Designing a minibinder against a fungal histidine phosphotransfer protein

Target sequence: MDDEDDHEFSHSIVLDYFKQAETTFEDMDIALEAKNLRELSRLGHFLKGSSAAIGLRKVKATCEKIQNIGNCKDGENVLTVKDALSRIIPLLPQVKAEYFEAEEYLKTFYEEQEGR

Starting binder sequence: SKRVKKLLRIFRKLKNIVAKYKNGDTLEKFAEKLIKYIEKNGVPSKSILEMFYTHMKDFREYLIKYDDDVDEDDVEEIKEDLDELEEIIDEMN

This is the structural model for those sequences.
Amino acid sequence: MDDEDDHEFSHSIVLDYFKQAETTFEDMDIALEAKNLRELSRLGHFLKGSSAAIGLRKVKATCEKIQNIGNCKDGENVLTVKDALSRIIPLLPQVKAEYFEAEEYLKTFYEEQEGR
Amino acid sequence: SKRVKKLLRIFRKLKNIVAKYKNGDTLEKFAEKLIKYIEKNGVPSKSILEMFYTHMKDFREYLIKYDDDVDEDDVEEIKEDLDELEEIIDEMN
């Protein structure tokens, strides 16, 4: 990502990611309200992949936890539906906070590249 | 160049595959932007190719696990295209 065309390209990909992430968080809130663990697992996997591609390690890791817990698993342990839901409740605000920190960093990074 | 032609073929195939799936629109856009970038600028940086590779590999796993209607031929073709892309990435300095 060393030349001007690469930064413009990667910035465009990051902007698409921001839209995906915001939509995915809204869908996660809906899925949690509906107690839909399979949907939470699906959404966790979905955002994990795009977050990994961009290199957002914290967001990726928390999405992976949501994915696994939504599949009623914690390592080798099998979780009840009730336990899985209770564990996901704090992970949603955690992943959103991690995302907003990353979003702010990325916006600053590209403003320094494009406004300079 | 031969590498440019291989990359365009790979991304056009992958774009067409992911367009068939409900949650493939982000990768479809990514592939489309890559095709346009390559047509204008040639081979993109290794890091850009790695971003796409990582996302597409995870999307393949996503389809296997969550898409009950996934076409197994598509899953296999994605793997073949990603193996070819990985070889190109590994050859880059």

All structures and binding effects described here are computed estimates that only experiments could confirm.

Q: In the binder's third helix, Met51 lightly brushes target Ile13, Ala53 and Ile54. Claim: the M51F variant is predicted to bind better than the starting design. Agree or disagree?

A: Disagree; it is predicted to bind worse. Phe51 packs against all of these and target Tyr17, but binder Phe30, His55 and Asp58 lose contacts with target Phe9, Ala53 and Lys48, respectively. The rigid ring may fit only by displacing its neighbors. The starting design is kept.

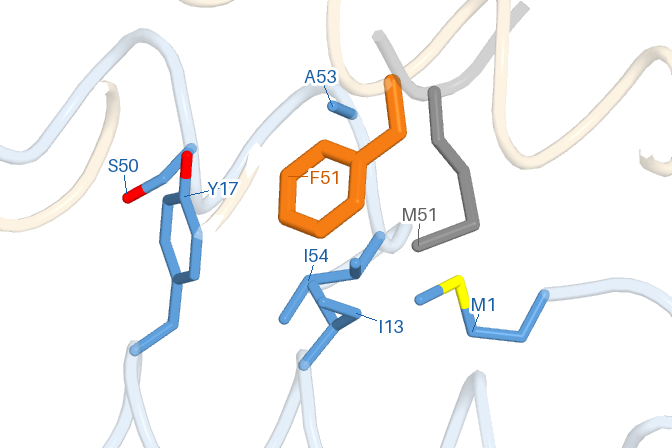
M51F near target Ile13, Tyr17, Ala53 and Ile54, with the old side chain gray, the new one orange and target residues blue. Throughout, dashed lines are the polar contacts of just the one model drawn; the text follows the consensus of the predictions, so the two can differ.

Q: Binder Tyr62, also in the third helix, hydrogen-bonds to target Arg42 and lies against Arg42, His45 and Phe46. Does Y62L weaken predicted binding?

A: No, it strengthens it, and Y62L is carried forward. Leu62 keeps the packing on His45 and Phe46, while binder Asn23 takes up a hydrogen bond to Arg42 and binder Thr26 gains one to target Gln20. Nonpolar packing seems sufficient here, and the gain may come from these surrounding adjustments.

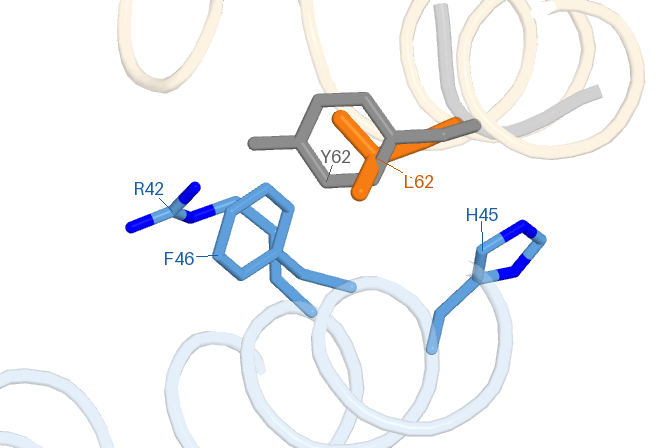
Y62L near target Arg42, His45 and Phe46.

Q: One turn along, binder Tyr66 rests on target Ser41, Arg42 and His45, hydrogen-bonding to Ser41 and, through the backbone, to Arg38. Is Y66H deleterious to predicted binding?

A: Yes, severely, and it is dropped. No reliable bound arrangement emerges. Histidine's shorter, more polar ring may sit poorly beside Arg42 and His45, though there are no new contacts to check this against.

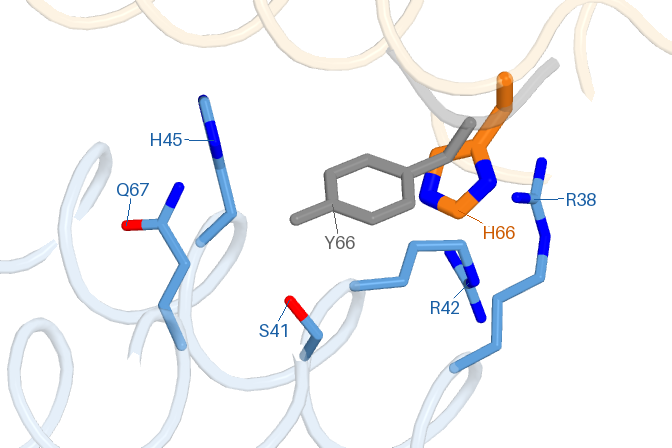
Y66H overlaid near target Arg38, Ser41, Arg42 and His45.

Q: In the binder's second helix, Lys22 lies against target Arg42, putting like charges close together. Claim: the K22E variant is predicted to bind better than the best design so far. Agree or disagree?

A: Disagree; it is predicted to bind far worse, with no dependable placement on the target. Glutamate could in principle pair with Arg42, but target Glu39 is also nearby and might repel it. Lys22 stays.

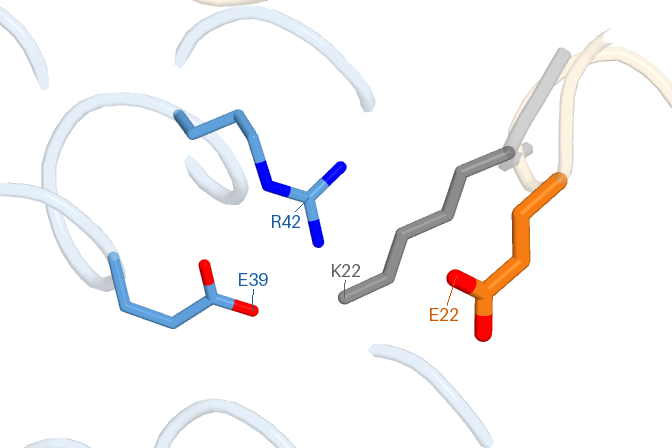
K22E overlaid near target Glu39 and Arg42.

Q: Binder Ile48, early in the third helix, touches target Met1, Asp6 and Phe9. Does I48V make this a weaker binder in the predictions?

A: Yes, weaker, so Ile48 is retained. Val48 reaches only Phe9. Being shorter by a carbon, it probably leaves this end of the interface less well filled.

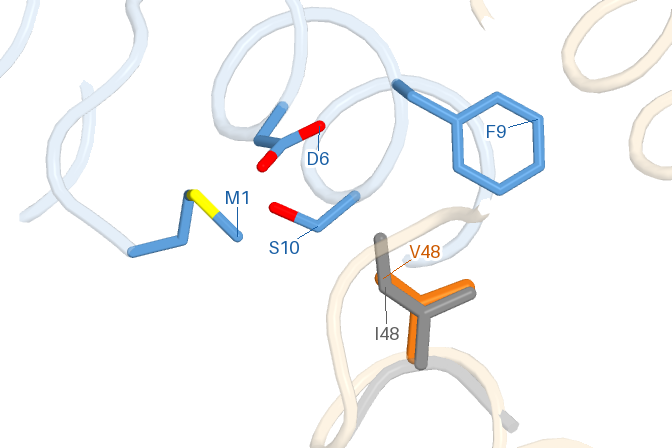
I48V near target Met1, Asp6 and Phe9.

Q: In the binder's third helix, His55 contacts target Ser50 and Ala53, and Leu62 contacts target His45 and Phe46. Is the combination of H55A and L62F deleterious to predicted binding?

A: No; it is advantageous, and both replacements are carried forward. Ala55 only grazes target Tyr17 and Ala53, while Phe62 covers Arg42 as well as His45 and Phe46. Binder Thr26 and Phe30 also settle onto Tyr17. Less bulk at 55 may let the helices approach, and the ring at 62 offers a broader face, but neither replacement can be credited alone.

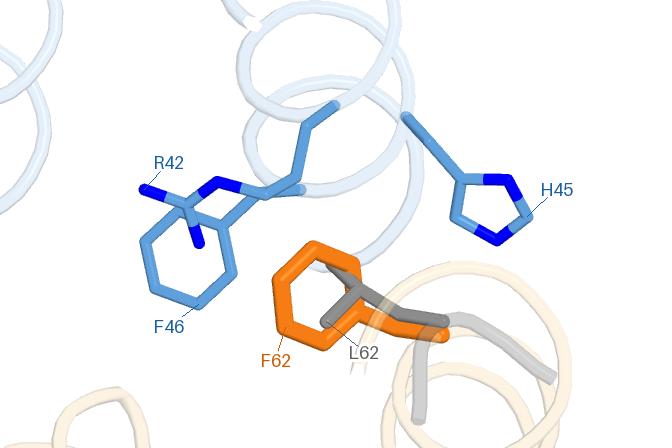
L62F near target Arg42, His45 and Phe46.

Q: Binder Asp58, midway along the third helix, now touches only target Gly49. Claim: the D58Y variant is predicted to bind better than the best design so far. Agree or disagree?

A: Agree, it is predicted to bind better, and D58Y is adopted. Tyr58 lies across target Lys48, Gly49 and Ala52, hydrogen-bonds to Lys60 and makes a backbone hydrogen bond with His45. Glycine and alanine leave a shallow surface that probably suits a flat ring, with the hydroxyl reaching a polar partner at the edge.

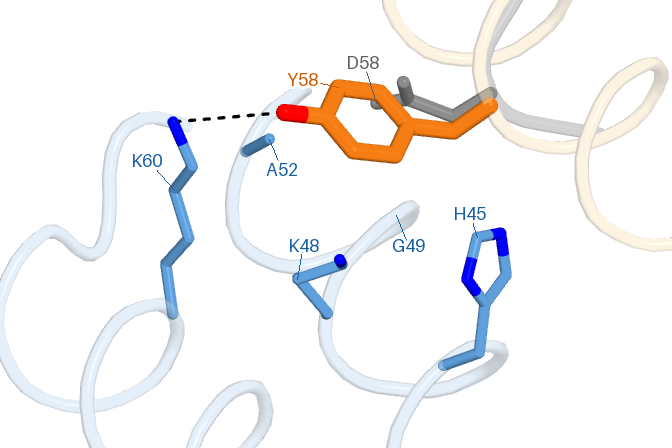
D58Y near target His45, Lys48, Gly49, Ala52 and Lys60.

Q: Binder Tyr66 now hydrogen-bonds to target Ser41 and Gln67 and packs against Ser41, Arg42 and His45. Does Y66T weaken predicted binding?

A: No, predicted binding is about unchanged, and Tyr66 is kept. Thr66 touches only Arg42, while binder Lys65 moves against His45, perhaps compensating. Tyrosine is therefore dispensable in this design. The earlier Y66H result may reflect histidine itself, or a binder that then lacked the support of Tyr58 and Phe62.

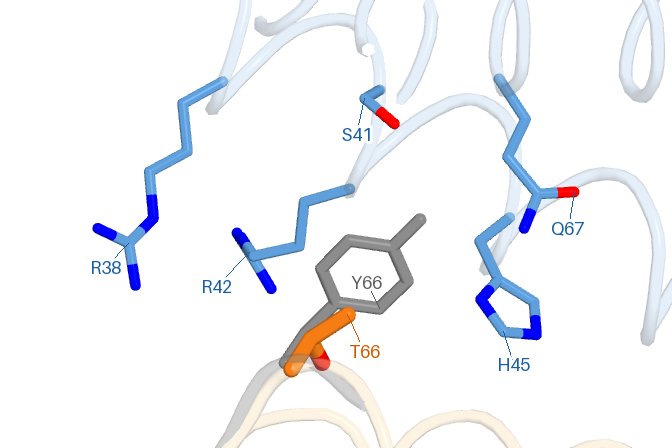
Y66T near target Ser41, Arg42, His45 and Gln67.

Q: Binder Phe62 sits on target Arg42, His45 and Phe46, with a backbone hydrogen bond to His45. Is F62Y deleterious to predicted binding?

A: No, it is roughly neutral, and Phe62 stays. Tyr62 keeps those contacts and hydrogen-bonds to Arg42, but binder Asn23 loses its own bond to that arginine. This looks like an even trade. It also suggests that the earlier gain from Y62L depended on the surrounding residues.

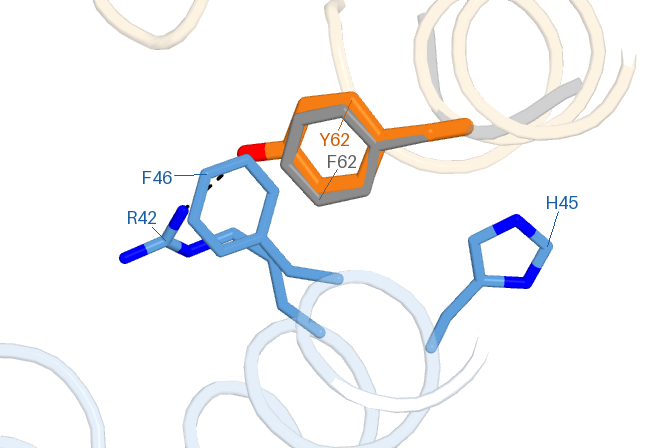
F62Y near target Arg42, His45 and Phe46.

Q: Binder Leu34, in the second helix, packs against target Phe9. Claim: the L34F variant is predicted to bind better than the best design so far. Agree or disagree?

A: Disagree; it is predicted to bind much worse and is set aside. Phe34 still meets Phe9, but binder Phe30 no longer does, and binder Thr26 loses its packing on target Asp16 and Tyr17. The larger ring probably crowds the site and shifts the helix.

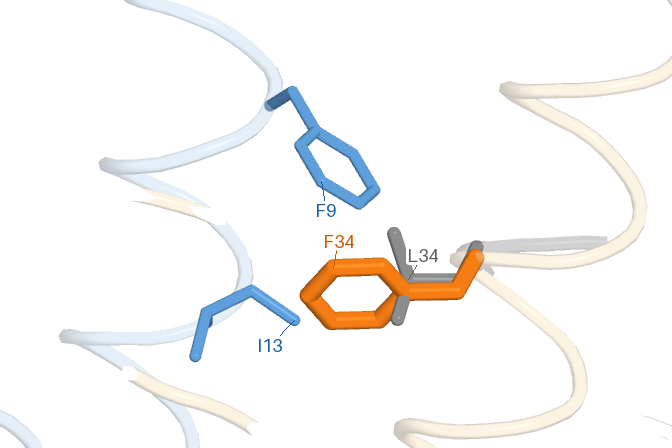
L34F near target Phe9 and Ile13.

Q: Further along that helix, binder Tyr37 lies on target Asp5 and Phe9 and hydrogen-bonds to Asp6. Does Y37E make this a weaker binder in the predictions?

A: Yes, far weaker, so Tyr37 remains. The binder docks differently, with Glu37 touching target Ala52 and forming salt bridges with Lys48 and Lys60. Losing the ring and bringing a negative charge toward Asp5 and Asp6 probably undermines the original arrangement, and the new salt bridges do not make up for it.

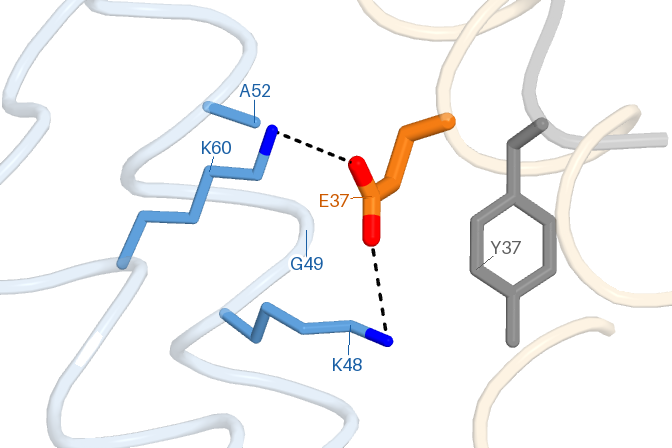
Y37E near target Lys48, Ala52 and Lys60, with the old binder overlaid.

Q: Binder Lys46, at the start of the third helix, has no consistent contact with the target. Is K46R deleterious to predicted binding?

A: No, it is about neutral and is not adopted. Arg46 likewise finds no lasting partner, as might be expected when the charge is preserved outside the contact surface.

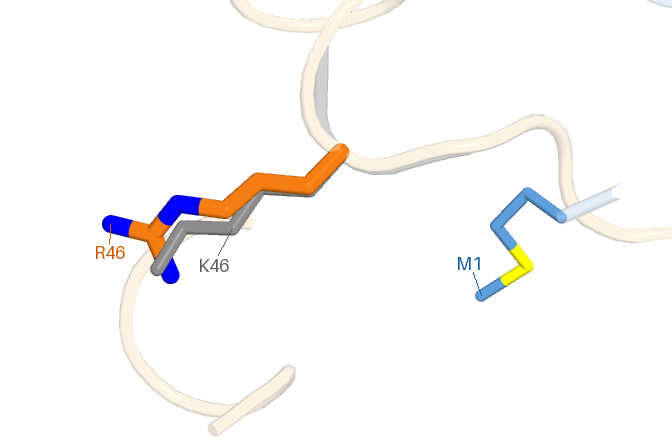
K46R near target Met1.

Q: Binder Leu34 still rests against target Phe9. Claim: the L34Q variant is predicted to bind better than the best design so far. Agree or disagree?

A: Disagree; it is predicted to bind far worse, and no convincing complex forms. A polar amide is probably a poor partner for Phe9 and may disturb the binder's own packing. Together with L34F, this suggests that both size and nonpolar character matter, and Leu34 is kept.

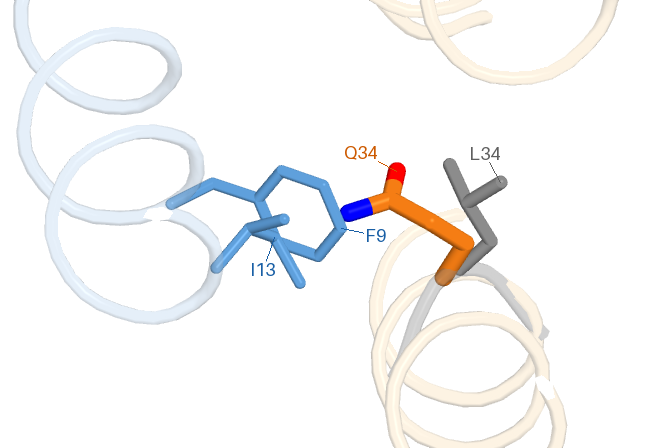
L34Q overlaid near target Phe9 and Ile13.

Q: Binder Leu27, in the second helix, only skims target Tyr17, while binder Ile48 contacts target Asp6 and Phe9. Do L27F and I48V together weaken predicted binding?

A: Yes, and neither is kept. Phe27 reaches target Phe46, but Val48 loses Asp6, and binder Thr26 loses its packing on target Asp16. I48V was unfavorable alone in an earlier design, so it may account for the decline; the separate effect of L27F is unknown.

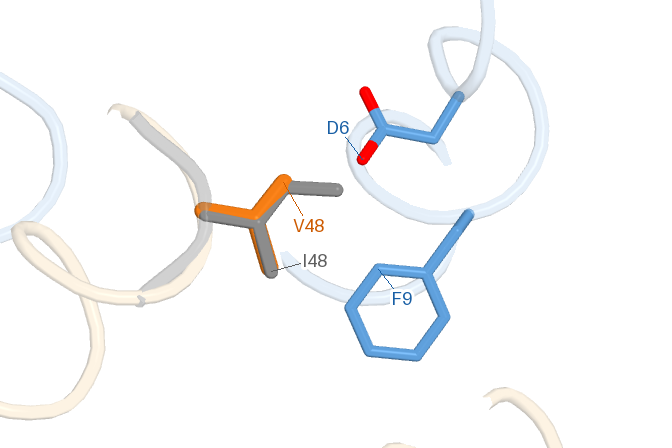
I48V near target Asp6 and Phe9.

Q: Binder Phe30, in the second helix, packs against target Phe9, Ile13 and Tyr17. Is F30W deleterious to predicted binding?

A: No, it makes little difference, and Phe30 stays. Trp30 contacts target Ile13, Asp16, Tyr17 and Ile54 and hydrogen-bonds to the Ile13 backbone. However, it leaves Phe9, and binder Thr26 loses its contacts with target Asp16, Tyr17 and Gln20. Gains and losses appear to cancel.

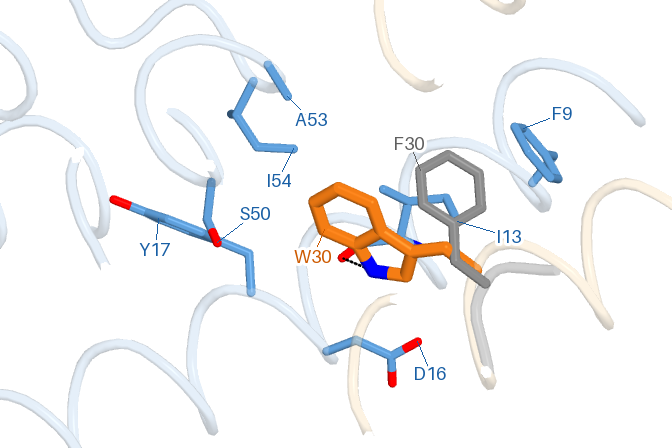
F30W near target Phe9, Ile13, Asp16, Tyr17 and Ile54.

Q: Next door, binder Lys29 makes only glancing contact with target Asp16. Claim: the K29R variant is predicted to bind better than the best design so far. Agree or disagree?

A: Disagree; it is predicted to bind much worse, with no trustworthy docking. The charge is conserved and the old contact was slight, so the contacts do not explain this result. Lys29 is retained.

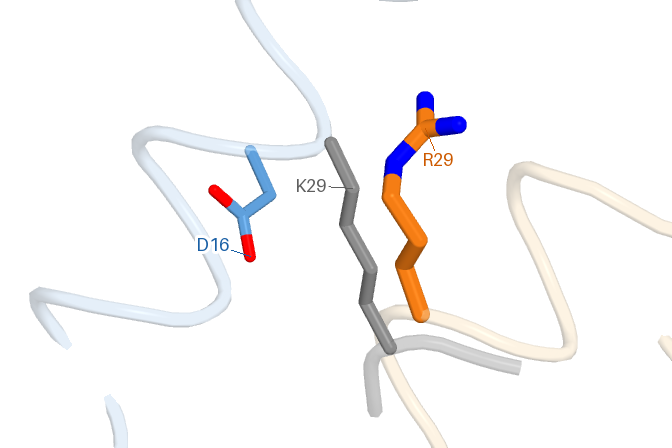
K29R overlaid near target Asp16.

Q: In the binder's second helix, Thr26 touches target Asp16 and Tyr17 and hydrogen-bonds to Gln20, while Phe30 covers target Phe9, Ile13 and Tyr17. Do T26Q and F30L together make this a weaker binder in the predictions?

A: Yes, far weaker, and both are discarded. The variant has no well-defined bound position. Glutamine may be too long for threonine's place, or leucine too small for a site that accepts phenylalanine and tryptophan; the effects cannot be separated.

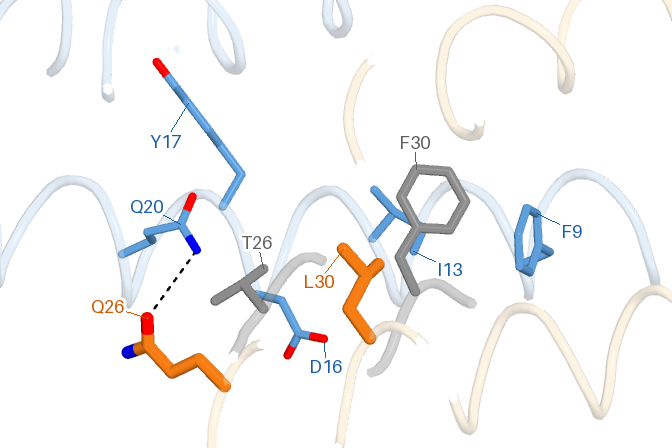
T26Q and F30L overlaid near target Phe9, Ile13, Asp16, Tyr17 and Gln20.

The best design overall carries H55A, D58Y and Y62F relative to the start. It is predicted to bind far better than the starting design, with a confidently modelled interface.

Final binder sequence: SKRVKKLLRIFRKLKNIVAKYKNGDTLEKFAEKLIKYIEKNGVPSKSILEMFYTAMKYFREFLIKYDDDVDEDDVEEIKEDLDELEEIIDEMN

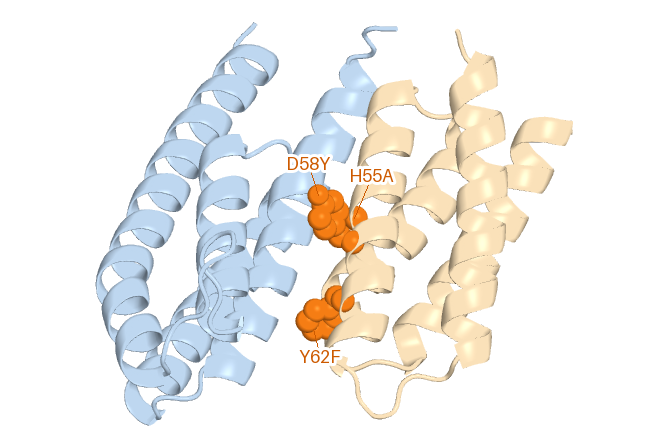
The whole final complex, with the target pale blue, the binder pale orange and the side chains that differ from the start as orange spheres.

Against target Phe9, Ile13 and Tyr17, the predictions favor closely fitted nonpolar side chains: an aromatic ring at binder position 30, leucine at 34 and isoleucine at 48. Binder Tyr37 adds both packing on Phe9 and a hydrogen bond to target Asp6. Binder Thr26 and Lys33 supply polar contacts to target Gln20 and Asp16, respectively, and Asp68 pairs with target Arg38.

Across target Arg42 to Ala53, the predictions favor tyrosine at binder position 58 and phenylalanine or tyrosine at 62, alongside a small alanine at 55. Position 66 accepts tyrosine or threonine in this setting, although histidine fared badly earlier. The predictions argue against phenylalanine at binder positions 34 and 51, glutamine at 34, valine at 48, glutamate at 22 or 37, and arginine at 29. New contacts tend to help only when the neighboring ones survive.